Biochemist: The starting design is an 82-residue minibinder: SKRKKLVAEILRAQKSKMSELLEKKKADGDDDSETVSILRSLVDIVGDKAEEKLEKGEMSDEKIVRYAKTLYRGILPLLTNN

Its target is a Lacal_2735 family protein from Bacteroides, or one domain of it: MKKITEMYKELLKKRLERKKQELSAVEESINMGGVAAVEKKKYIELKAVINELESIIDMAETMFEKDE

Co-folded model of the target and the binder:
Amino acid sequence: MKKITEMYKELLKKRLERKKQELSAVEESINMGGVAAVEKKKYIELKAVINELESIIDMAETMFEKDE
Amino acid sequence: SKRKKLVAEILRAQKSKMSELLEKKKADGDDDSETVSILRSLVDIVGDKAEEKLEKGEMSDEKIVRYAKTLYRGILPLLTNN
Repeated sequence: MKKITEMYKELLKKRLERKKQELSAVEESINMGGVAAVEKKKYIELKAVINELESIIDMAETMFEKDE
Repeated sequence: SKRKKLVAEILRAQKSKMSELLEKKKADGDDDSETVSILRSLVDIVGDKAEEKLEKGEMSDEKIVRYAKTLYRGILPLLTNN
């Protein structure tokens, strides 16, 4: 039986992977000479979301360590 | 124990706010998904774990509040999974 805390980490990691894929697409567009203003805003936003998700996942691993 | 009571009130407020937001999101959608069920249970688990840490004194009060807040912040975006 899978624990609720493990399911939460899985959901977070799935979202993180999706955001990394979105970031990769933005980086490719920029490398192909895309307009810096619009793509730069998306890049900054995605980097912030990814950073936050990584922090949340780390906290989940830390806080739930003993229950696993 | 005045400090522990204050911290417990902060943790309770965090938990109550998340529970309210989750119920509002569920009410706006007709989908009774497994994800909503998992996250609803998680709100309680985070709160219980934070109060356990507060009682044991193994972690600073500031860190306990920050950990709970951080874990709660991951919940709502999972419901808007786009």

How does the binder sit?

Structural biologist: Its second helix lays I38, L39, L42 and I45 against the target's I4, M7 and Y8 region, while K49 forms a salt bridge with target D67. On its third helix, Y67, T70 and L71 cover the target's hydrophobic face from I56 to F64, R73 pairs with target E52, and L78 rests among target Y8, L11, L12 and R15. All structures and binding outcomes here are computed predictions, not experimental measurements.

Biochemist: What happens with the binder mutations V46A+L78Q?

Structural biologist: They are predicted to be strongly deleterious, and no reliable pose emerges. Glutamine puts a polar amide into L78's largely greasy site, while alanine shortens a side chain that grazes target M63 and F64. Either could cost hydrophobic contact.

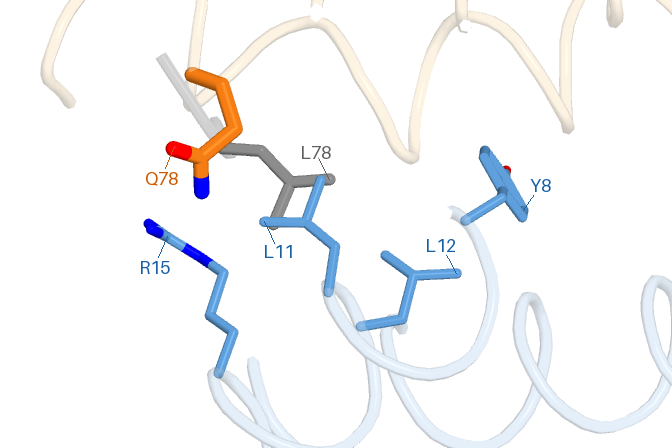
L78Q is shown with target Y8, L11, L12 and R15, with the old side chain gray, the new one orange and target residues blue. Throughout, dashed lines are the polar contacts of just the one model drawn; the discussion ignores those that don't recur across predictions.

Biochemist: And Y67I+G74V?

Structural biologist: This variant is also predicted to be strongly deleterious, with no dependable placement. It removes the ring lying on target M59, T62 and M63, and valine may crowd target Y8, L12 and I56, which glycine only skims.

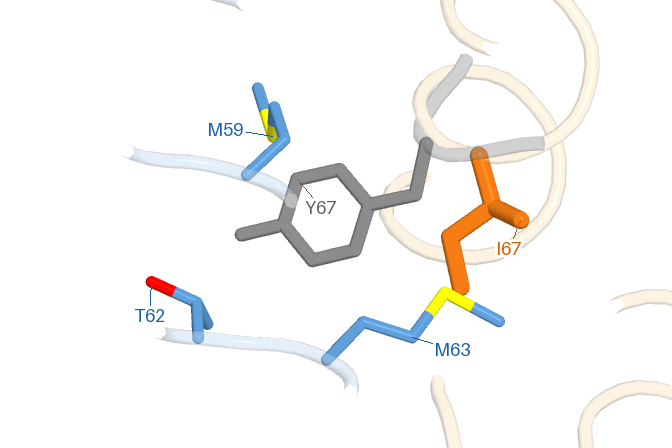
Y67I is overlaid on the earlier pose beside target M59, T62 and M63.

Biochemist: What about K49M+L71S+R73Y+N82A?

Structural biologist: The prediction is strongly deleterious, and the pose is uncertain. Both salt-bridging side chains disappear, and serine is probably too small and polar to replace L71 against target M59, A60, M63 and F64. These effects cannot be separated.

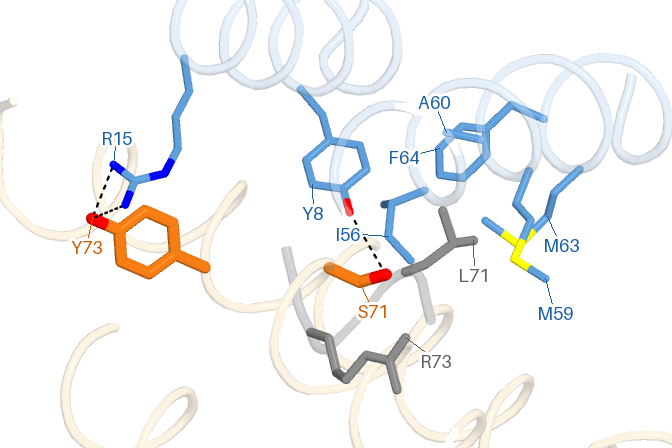
L71S and R73Y appear with target residues including Y8, M59, M63 and F64.

Biochemist: How does I45V+V46L+I75V+N82Y fare?

Structural biologist: It is predicted to be severely deleterious, with no trustworthy complex. The valines trim side chains touching target I4 and Y8, which might loosen the fit, though added bulk at binder positions 46 and 82 could also matter.

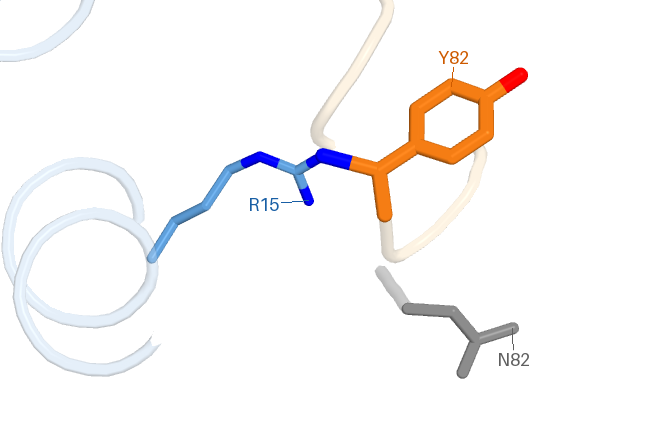
N82Y is shown with target R15.

Biochemist: And L42H+N81Y?

Structural biologist: That pair is predicted to be deleterious. Binder L42 touches target I4, Y8 and F64, whereas the more polar histidine keeps only Y8. The new tyrosine reaches target V49 and makes a backbone hydrogen bond to target R15, but apparently cannot offset losses along both helices.

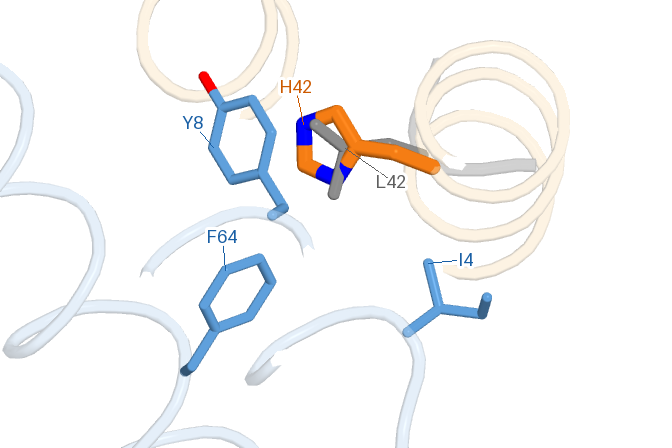
L42H is shown with target I4, Y8 and F64.

Biochemist: What does K49Y+T70V do?

Structural biologist: A strongly deleterious effect is predicted. Tyrosine trades the salt bridge to target D67 for contact with target F64, while valine keeps threonine's partners, target I56 and M59. Binder I38 and L39 lose contacts, suggesting that the second helix sits less well.

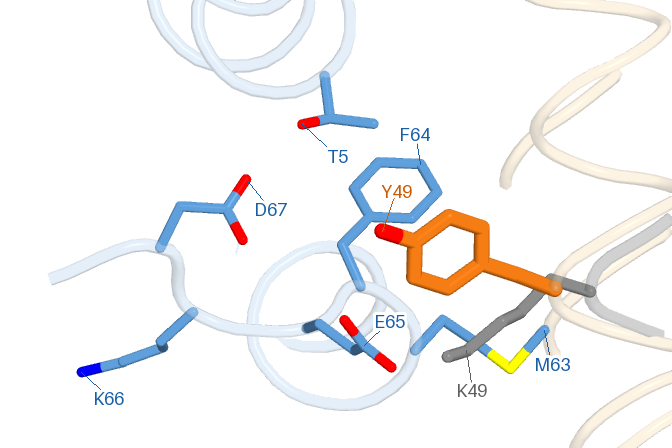
K49Y appears with target residues including M63, F64 and D67.

Biochemist: And L42Q+I45L+K49V+A50K?

Structural biologist: Together they are predicted to be strongly deleterious, leaving the pose unresolved. Plausible causes include a polar group in L42's hydrophobic site and the loss of the lysine that pairs with target D67.

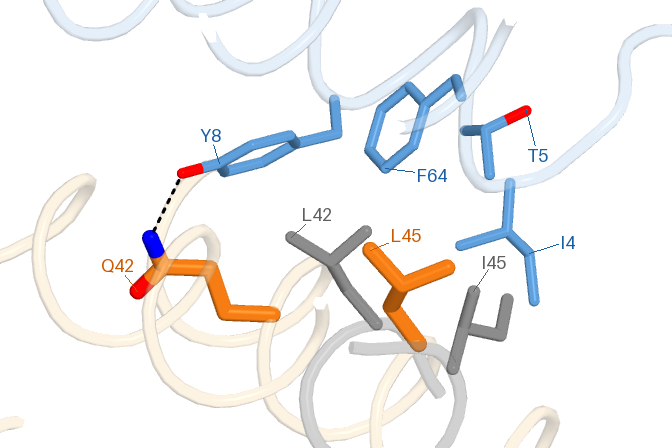
L42Q and I45L are shown with target I4, T5, Y8 and F64.

Biochemist: What about T35F+A50Y+L71W+I75L?

Structural biologist: This set is predicted to be severely deleterious. Phenylalanine meets target L11 and tyrosine hydrogen-bonds to target D67, but tryptophan leaves target M59, A60 and M63 for the I4, T5 and Y8 patch. The binder shifts, and its I38, L39 and S41 lose contacts, so the large rings may disrupt more than they add.

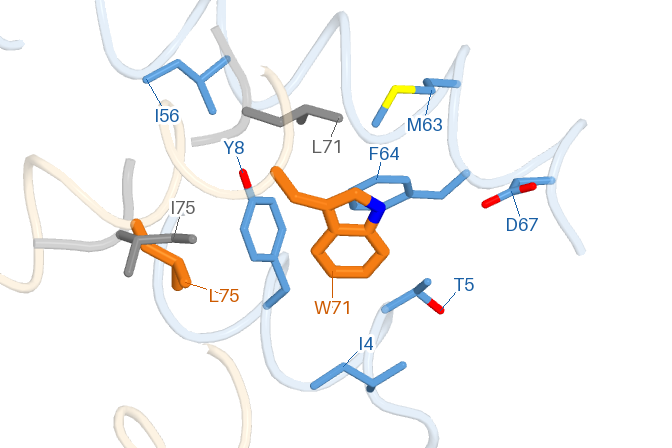
L71W and I75L appear with target residues including I4, T5, Y8 and F64.

Biochemist: And A50K+E58Y+R73M+L78R?

Structural biologist: The predicted effect is strongly deleterious, without a credible pose. Arginine brings charge to the site beside target L11 and L12, while methionine cannot form a salt bridge with target E52. Both could contribute.

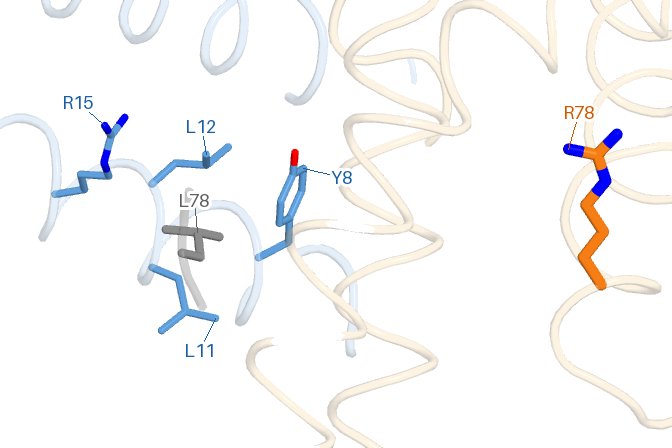
L78R is overlaid on the earlier pose beside target Y8, L11, L12 and R15.

Biochemist: How about K49G+E58D?

Structural biologist: It is predicted to be deleterious. Glycine gives up lysine's contacts with target M63 and D67, and generally destabilizes helices. Binder position 58 makes no lasting target contact either way, so K49G is the likelier cause.

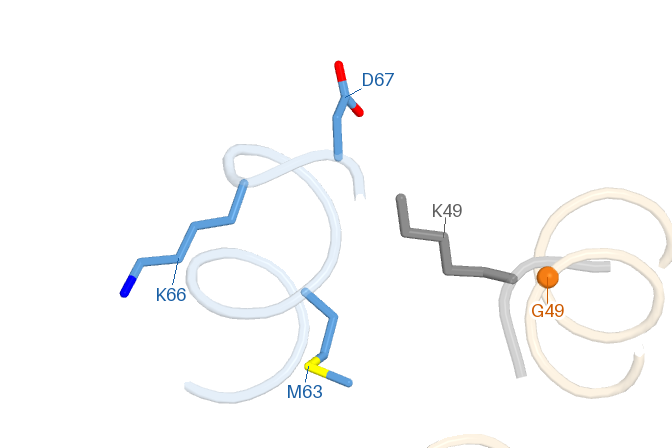
K49G is shown with target M63, K66 and D67.

Biochemist: And T70V+N82Y?

Structural biologist: These are predicted to be strongly deleterious. Valine still meets target I56 and M59, and binder position 82 still only brushes target R18, so the contacts do not explain the drop.

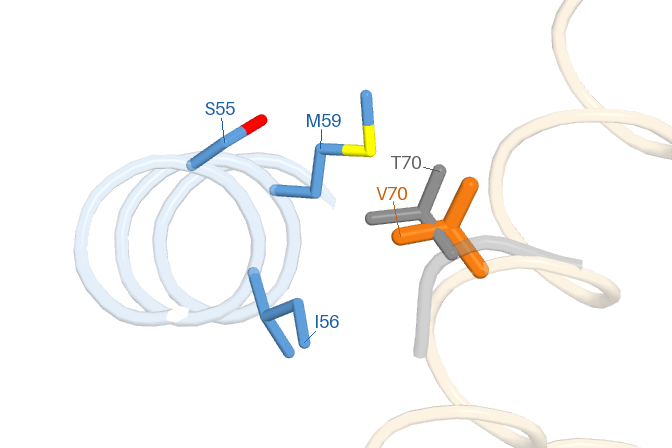
T70V is shown with target S55, I56 and M59.

Biochemist: What does L42I+T70L do?

Structural biologist: It is predicted to be beneficial, and replaces the starting design as the incumbent. Leucine adds target S55 to threonine's contacts with I56 and M59, perhaps covering that patch better with its longer nonpolar side chain. Isoleucine keeps target I4 and Y8 but releases F64, which binder V46 now engages. Neither mutation can take sole credit.

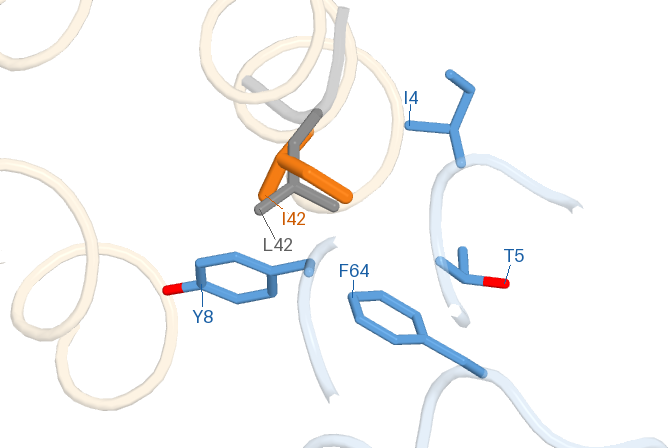
L42I is shown with target I4, T5, Y8 and F64.

Biochemist: On that incumbent, what about K53L+R73M+N81W+N82F?

Structural biologist: The variant is predicted to be strongly deleterious and cannot be placed reliably. It removes target E52's salt-bridge partner, replaces a lysine lying on target M63, and adds bulky rings near target R15, R18 and K19. Any of these might be responsible.

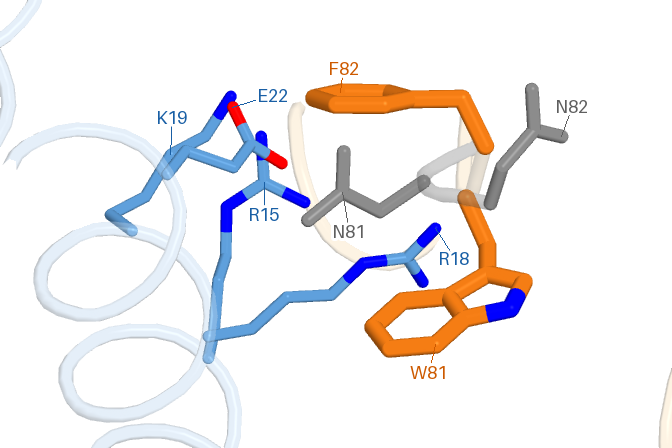
N81W and N82F are shown with target R15, R18, K19 and E22.

Biochemist: And Y67N+N81V?

Structural biologist: That pair is predicted to be neutral, so the incumbent stays. Asparagine still touches target M59, suggesting that the ring is dispensable here, and valine gives up only glancing contacts.

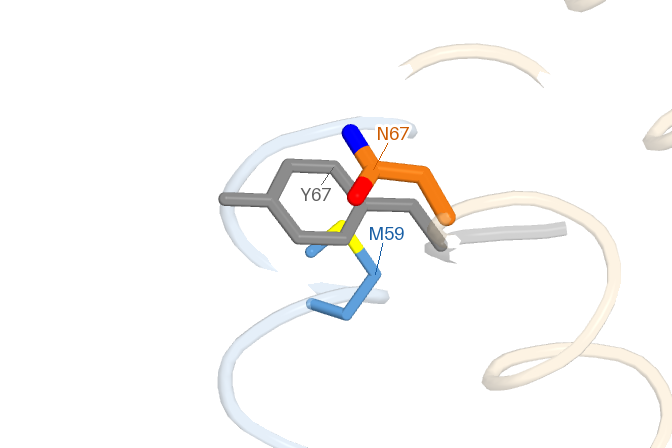
Y67N is shown with target M59.

Biochemist: How does L70V+P77Y fare?

Structural biologist: The prediction is roughly neutral, and neither mutation is kept. Proline touches only target R15, whereas tyrosine makes a backbone hydrogen bond there, spreads over target V49, E52, L53 and I56, and hydrogen-bonds to E52. Valine loses target S55, so a gain and a loss may cancel.

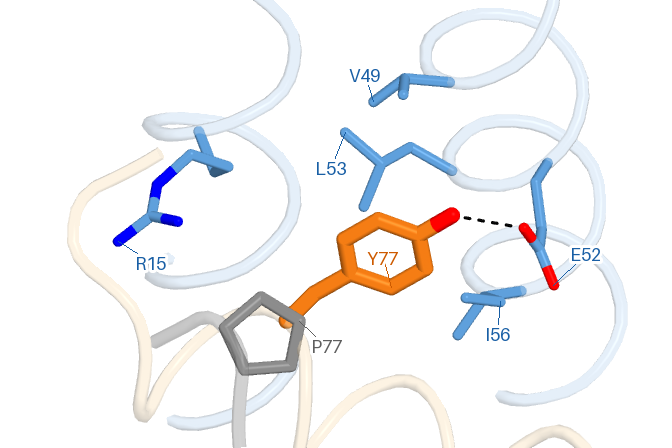
P77Y is shown with target R15, V49, E52, L53 and I56.

Biochemist: And V46I+Y67N+P77I+N81V?

Structural biologist: This combination is predicted to be beneficial and becomes the incumbent. Binder I77 reaches target E52 and L53 and gains a backbone hydrogen bond to target R15. Binder I46 only grazes target F64, which valine engages more fully, while binder K49 regains target M63. Since Y67N+N81V alone is neutral, the gain probably involves P77I, V46I or both.

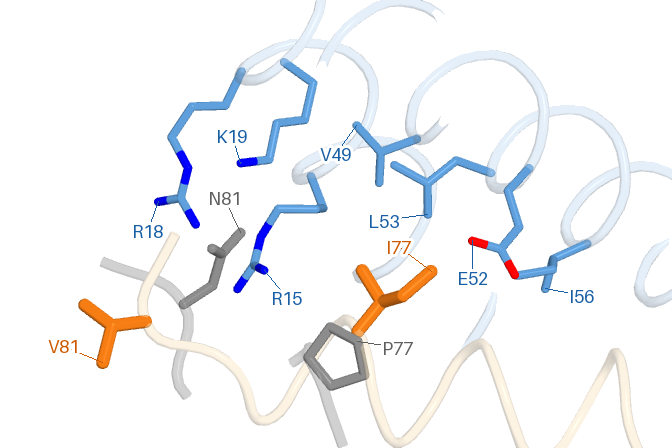
P77I and N81V appear with target residues including R15, R18, E52 and L53.

Biochemist: Which design is best overall?

Structural biologist: That one, carrying L42I+V46I+Y67N+T70L+P77I+N81V, a set predicted to be strongly beneficial relative to the start. Its sequence is: SKRKKLVAEILRAQKSKMSELLEKKKADGDDDSETVSILRSIVDIIGDKAEEKLEKGEMSDEKIVRNAKLLYRGILILLTVN

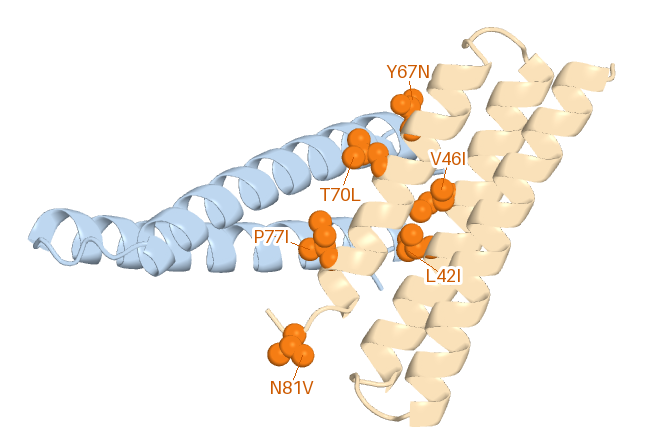
The final complex shows the target in pale blue and the binder in pale orange, with side chains that differ from the start as orange spheres.

Biochemist: What does this target want from a binder?

Structural biologist: The predictions favor medium-sized aliphatic side chains on its hydrophobic face. Binder I42 and I45 cover target I4 and T5, binder L70 and L71 cover target I56, M59 and M63, and binder I75 and L78 meet target Y8, with L78 also reaching target L11 and L12. Binder I77 extends that surface to target L53.

At the edges, they favor keeping binder R73 opposite target E52, binder K49 across target M63, and backbone hydrogen bonds to target Y8 and R15. Binder position 67 appears not to need a ring.

They disfavor variants with polar or charged residues at binder positions 42, 71 or 78, and those adding several large aromatics at once. Because every variant combines mutations, these preferences are inferences, and extra contacts at one position do not by themselves mean better predicted binding.